Interviewer: The target is a Bro-N domain-containing protein from Enterobacterales.

Target sequence: MAALSIQPISFSFRETHDIRIHLINAEPWFCLKDVCEVLTVDRTSRLLRELDRKGWANCHTSTEGGEQQLVYVNEPNLYRIIFRSNKPEAKQFQNWVFDDVLPTIK

Starting minibinder: SEEELEEIERYLKYYKVAKRVSQEFLDNPEDIGLSEETIENIREFLRNVERRIRKLKKEYIEAL

Predicted structure:
Amino acid sequence: MAALSIQPISFSFRETHDIRIHLINAEPWFCLKDVCEVLTVDRTSRLLRELDRKGWANCHTSTEGGEQQLVYVNEPNLYRIIFRSNKPEAKQFQNWVFDDVLPTIK
Amino acid sequence: SEEELEEIERYLKYYKVAKRVSQEFLDNPEDIGLSEETIENIREFLRNVERRIRKLKKEYIEAL
Repeated sequence: MAALSIQPISFSFRETHDIRIHLINAEPWFCLKDVCEVLTVDRTSRLLRELDRKGWANCHTSTEGGEQQLVYVNEPNLYRIIFRSNKPEAKQFQNWVFDDVLPTIK
Repeated sequence: SEEELEEIERYLKYYKVAKRVSQEFLDNPEDIGLSEETIENIREFLRNVERRIRKLKKEYIEAL
């Protein structure tokens, strides 16, 4: 019951990017599009083939253009995305998750 | 307090997930086709996670 949310929670990364997060069964699921914008990843379908299929799903998300099905990834898949990035932002992003996001989720 | 202990246990859960995923990659790097640069990034990430785990375990004992 409390595991499904229609409205995601937004967290600000460095005041330049907002990352939408759904809480599903009290676990954080991260909007893949938002993560890929931070890490400058353009080929999300290629990325999805490298992730654990049980660790990503479509969720309804209200956007400026209306309701959309956006992909969300769980915590293990988030780390898999981070590991494959050589961008400088990846280090800052992982510390942001550890220092700012996870402490807020209860 | 019980609230402090529960919070620390939740953080430990998250860090243990990060550690497990890191180990999966490092256990079979040639099978996955990881570059040397990526392997080093994962090792650095794992060292950071282990440091955080050690700190939390110490805080847990102090909160008992």

Designer: Every structure and binding outcome here is a computed prediction, not a measurement.

Interviewer: What is the expected outcome of Val17→Ala, Glu44→Gln and Arg52→Tyr in the binder?

Designer: Probably unchanged binding, so the starting design remains the parent sequence. Val17, in the first helix, rests against the target's Glu75, Pro76 and Tyr79, whereas alanine only grazes Glu75 and Pro76. In the second helix, the neutral replacements lose salt bridges to the target's Lys91 and Asp99, though Tyr52 still meets its Phe98. Those bridges may contribute little.

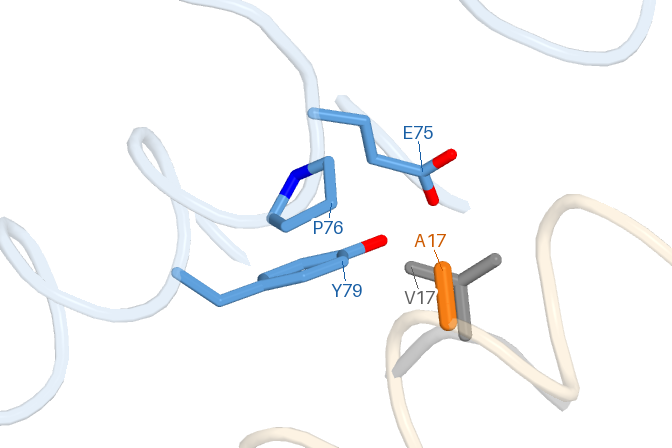
Val17→Ala beside target Glu75, Pro76 and Tyr79, with the old side chain gray, the new one orange and target residues blue. These views use one predicted model apiece and draw its polar contacts as dashes; a bond that most other predictions lack is treated as absent in the text.

Interviewer: Suppose we introduce Arg10→Lys, Glu37→Asp and Phe45→Pro. What happens?

Designer: Predicted binding falls sharply, and no reliable bound arrangement emerges. Two mutations are conservative, so I suspect the proline. It can disrupt the second helix, and it removes a ring that lies against the target's Tyr79, Phe83, Gln94 and Phe98.

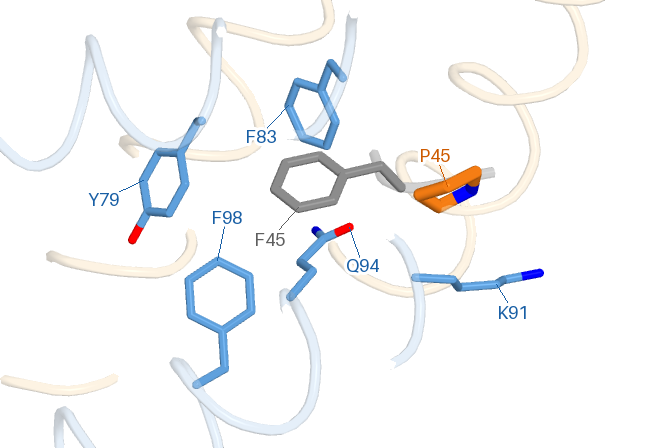
Phe45→Pro with target Tyr79, Phe83, Gln94 and Phe98.

Interviewer: Should I prioritize a design with Tyr14→His, Glu44→Asp and Lys57→Glu?

Designer: Yes, predicted binding rises, and this becomes the parent sequence. Like the tyrosine, His14 sits against the target's Glu75 and Leu102, but it gives up Pro28 and adds a hydrogen bond to Glu75. Asp44 loses the bridge to target Lys91, and position 57 has no lasting contact either way. The new hydrogen bond is a plausible cause, though it isn't isolated.

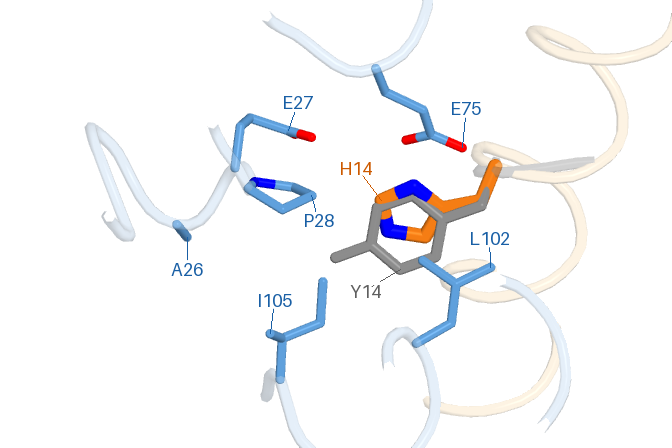
Tyr14→His with target Pro28, Glu75 and Leu102.

Interviewer: Is a design with Arg10→Tyr and Arg52→Lys stronger or weaker than the parent sequence?

Designer: Much stronger in the prediction, so both mutations carry forward. Arg10 hydrogen-bonds to the target backbone at Leu102 and Ile105. Tyr10 keeps the Leu102 bond and lies against Leu102 and Lys106. Replacing a positive charge beside that lysine with a ring may help, and the binder's Glu7 and Tyr11 now engage it too. Lys52 lets go of target Phe98 and Asp99, while Phe98 trades the binder's Phe45 and Val49 for His14.

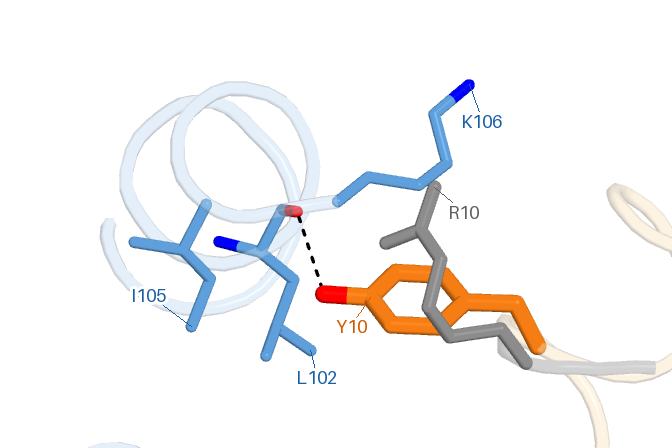
Arg10→Tyr with target Leu102, Ile105 and Lys106.

Interviewer: Assume Tyr15→Ile and Glu24→Asp are introduced. Is binding predicted to drop?

Designer: Yes, it is. Ile15 still meets the target's Phe98, but the binder's Ala18 no longer does. Asp24, a carbon shorter than glutamate, loses the salt bridge to target Arg80, suggesting that reach matters as well as charge.

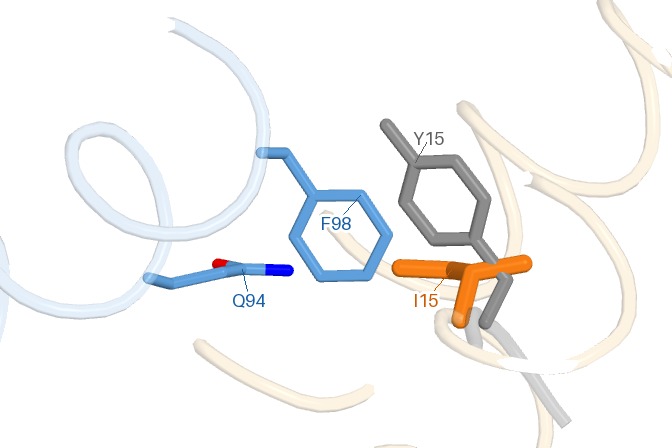
Tyr15→Ile with target Gln94 and Phe98.

Interviewer: Would Tyr10→Trp, Phe25→Pro and Ile42→Val improve on the parent sequence?

Designer: No, they are a large predicted step backward. Trp10 covers the target's Leu102, Ile105 and Lys106 but lacks tyrosine's hydroxyl and loses the backbone hydrogen bond. Pro25 abandons the phenylalanine's contacts with target Arg80, Phe83 and Arg84, and may distort the first helix. Val42 still reaches that Phe83.

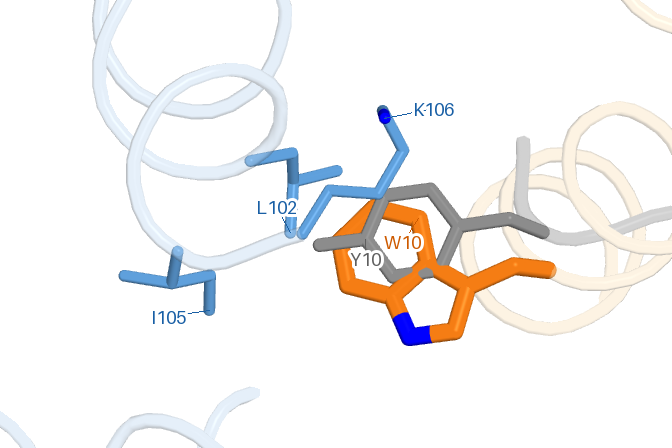
Tyr10→Trp with target Leu102, Ile105 and Lys106.

Interviewer: What do you expect from Tyr11→Val, Val17→Ala and Phe25→Tyr?

Designer: Probably greatly diminished binding. Val11 drops the contacts with target Pro103 and Lys106, Ala17 those with Pro76 and Tyr79, and Tyr25 the one with Arg84. The binder's Tyr10 also loses its hydrogen bond, and Glu7 its salt bridge. Since Ala17 was tolerated in an earlier combination, I lean toward the other mutations as the cause.

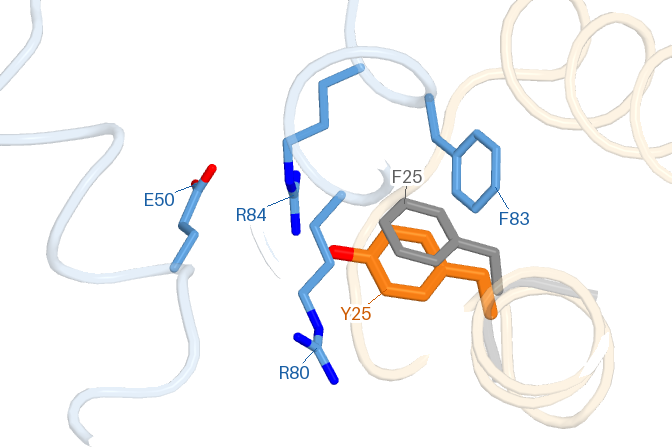
Phe25→Tyr with target Arg80, Phe83 and Arg84.

Interviewer: What happens with Tyr15→Arg, Phe25→Leu and Ile42→Val?

Designer: Predicted binding decreases. Arg15 stays against the target's Phe98, but Leu25 keeps only Phe83, losing Arg80 and Arg84, and Val42 just brushes Phe83. The smaller side chains seem to cover this patch less well.

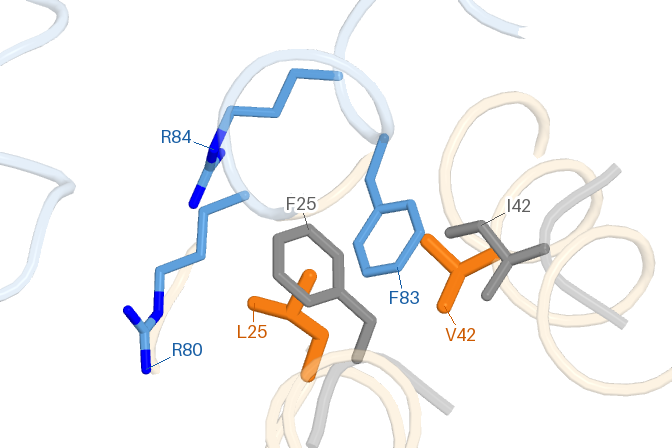
Phe25→Leu and Ile42→Val with target Arg80, Phe83 and Arg84.

Interviewer: Does a design with Thr38→Gln and Asn48→Lys deserve priority?

Designer: Yes, binding is predicted to rise, making this the parent sequence. Thr38, in the second helix, only skims the target's Phe83 and Asn86. The longer glutamine hydrogen-bonds to the target's Arg84 backbone and to Asn86, a good match of an amide to a polar edge. Lys48 gains only a faint touch on target Asn95, so Gln38 looks the likelier contributor.

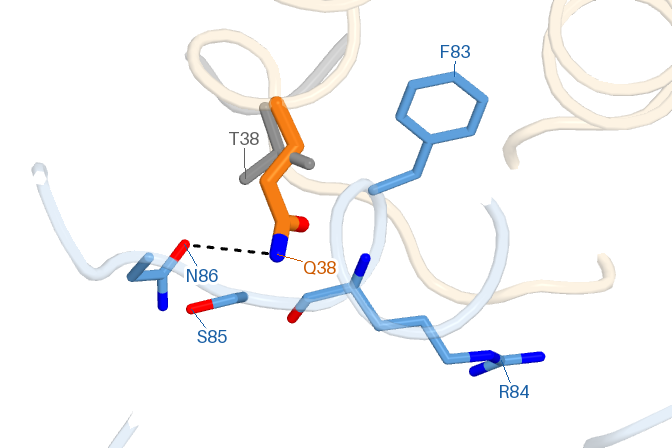
Thr38→Gln with target Phe83, Arg84, Ser85 and Asn86.

Interviewer: Do Ser22→Trp and Ile42→Tyr make a stronger or weaker binder?

Designer: A far weaker one, by prediction. Both positions keep their contact with the target's Phe83. Trp22 adds a hydrogen bond to target Gln94, and Tyr42 bonds to the backbone of Phe83 and Ser85. These gains don't explain the decline, though two bulky rings might strain the fit.

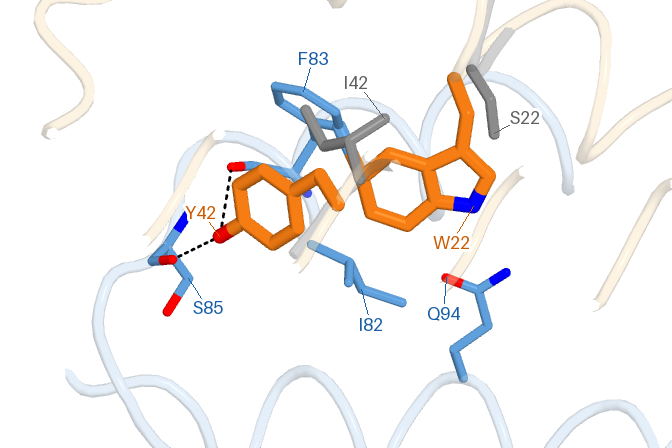
Ser22→Trp and Ile42→Tyr with target Phe83, Ser85 and Gln94.

Interviewer: With Tyr15→His and Ile42→His, is binding predicted to drop?

Designer: Yes, steeply. His15 still meets the target's Phe98 and His42 its Phe83, so the contacts alone don't account for it. Histidine is more polar than either original residue and may suit these hydrophobic partners poorly.

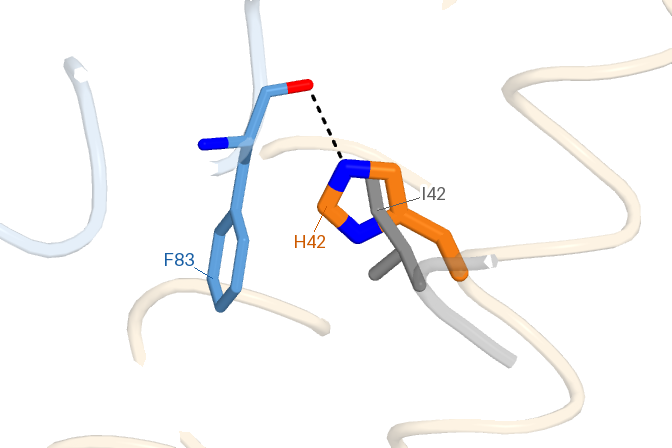
Ile42→His with target Phe83.

Interviewer: Are Glu7→Lys and Lys48→Leu an improvement?

Designer: No, predicted binding is roughly equal, and the parent sequence stays. Position 7, which by now simply leans on the target's Lys106, does so with either charge. Leu48 loses only the faint touch on target Asn95. Neither charge appears essential.

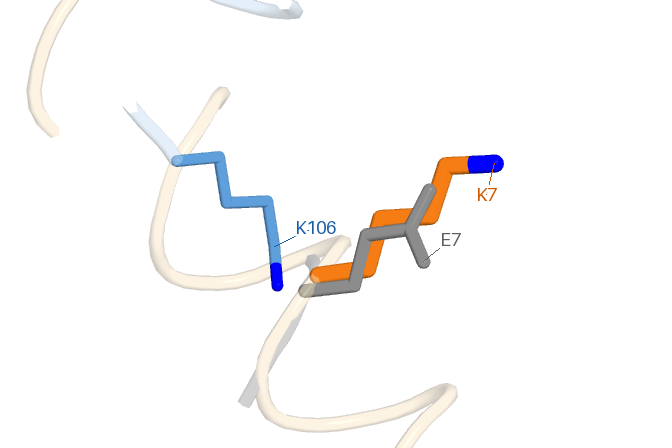
Glu7→Lys with target Lys106.

Interviewer: What is the likely outcome of Glu7→Asn, Leu34→Ser and Phe45→Tyr?

Designer: Probably diminished binding, although Asn7 gains a hydrogen bond to the target's Lys106. Ser34, in the binder's loop, loses leucine's light touch on target Phe83, while Tyr45 keeps Phe83 and Gln94. The contacts offer no clear cause, but added polarity near that aromatic ring could be costly.

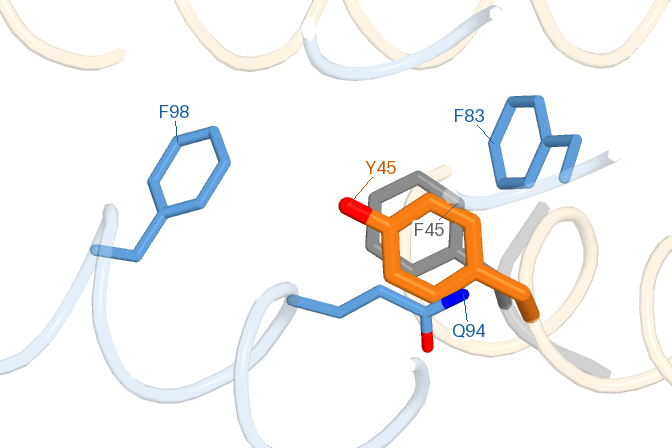
Phe45→Tyr with target Phe83, Gln94 and Phe98.

Interviewer: Suppose we make Tyr10→Val and His14→Met. How does binding respond?

Designer: It decreases in the prediction. Val10 loses the hydrogen bond to the target's Leu102 backbone and scarcely reaches Lys106. Met14 settles against target Pro28, Leu102 and Ile105 but cannot keep the bond to Glu75. The extra hydrophobic contact, and a new bond from the binder's Tyr11 to the target's Pro103 backbone, apparently don't compensate.

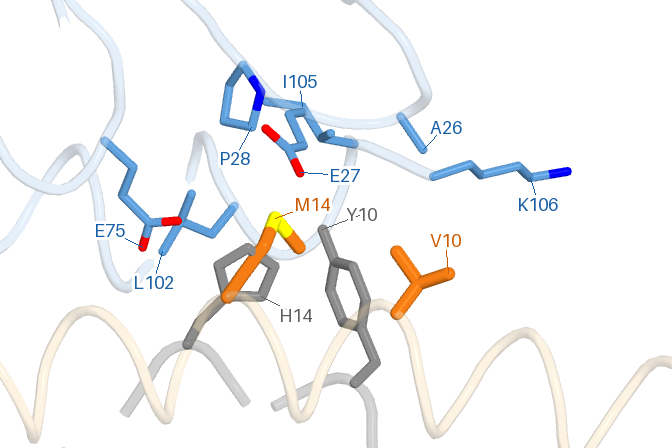
His14→Met and Tyr10→Val with target Pro28, Glu75, Leu102, Ile105 and Lys106.

Interviewer: Should I prioritize Glu7→Leu with Tyr11→Leu?

Designer: No, predicted binding falls. Leu7 only grazes the target's Lys106, and Leu11 loses the tyrosine's hold on Pro103 and Lys106. Valine lost that hold too, which suggests position 11 needs the ring's reach.

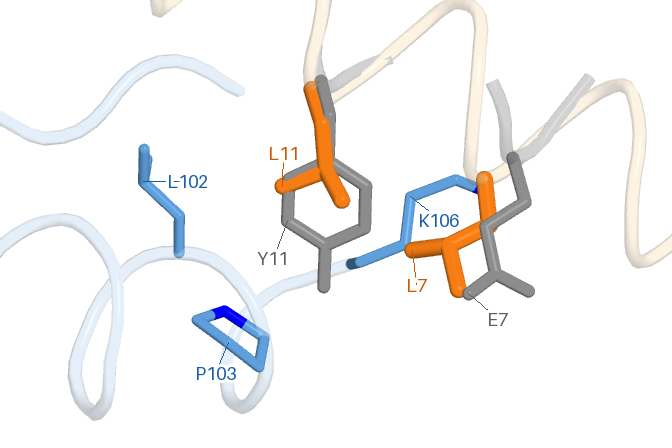
Tyr11→Leu and Glu7→Leu with target Pro103 and Lys106.

Interviewer: Is a design with Ala18→Val, Ile32→Val and Lys48→Phe stronger or weaker?

Designer: Weaker, according to the prediction. Val18 adds target Gln94 to alanine's partners, Tyr79 and Phe98. Val32, in the loop, sits more firmly on target Arg84, and Phe48 finds no stable partner. Contacts don't explain the loss, though a branched valine may crowd position 18 and is less favorable in a helix.

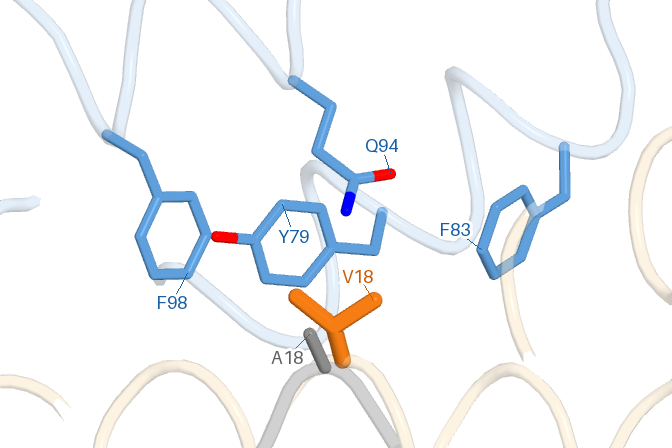
Ala18→Val with target Tyr79, Gln94 and Phe98.

Interviewer: Which design is best overall?

Designer: The one carrying Arg10→Tyr, Tyr14→His, Thr38→Gln, Glu44→Asp, Asn48→Lys, Arg52→Lys and Lys57→Glu. It is predicted to bind far better than the start, with a confidently modelled interface.

Final sequence: SEEELEEIEYYLKHYKVAKRVSQEFLDNPEDIGLSEEQIENIRDFLRKVERKIRKLEKEYIEAL

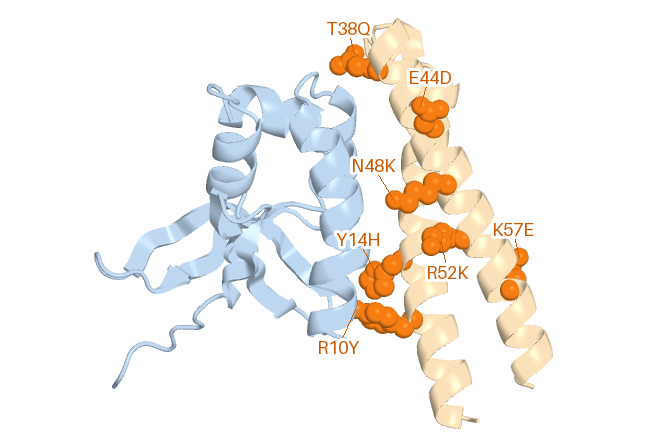
The whole final complex, with the target pale blue, the binder pale orange and side chains that differ from the start as orange spheres.

Interviewer: What does this target want from a binder?

Designer: The predictions favor a mostly hydrophobic face over the target's Tyr79, Phe83 and Phe98. The binder supplies aromatic Tyr15, Phe25 and Phe45, aliphatic Val17, Val21 and Ile42, and small Ala18 and Ser22. Its Tyr10 and Tyr11 cover the target's Leu102, Pro103 and Lys106.

Around that face, they favor polar groups with the right reach: hydrogen bonds from binder Tyr10 to the target's Leu102 backbone, His14 to Glu75, and Gln38 to Arg84 and Asn86, plus salt bridges from binder Lys13 to target Glu27 and Glu24 to Arg80. Binder positions 7, 44, 48 and 52 seem more forgiving.

They disfavor helical prolines, smaller replacements for the aromatic residues, added bulk at 18 or 22, and polar rings at 42. Because the mutations came in groups, these preferences are inferences, and additional contacts alone do not guarantee better predicted binding.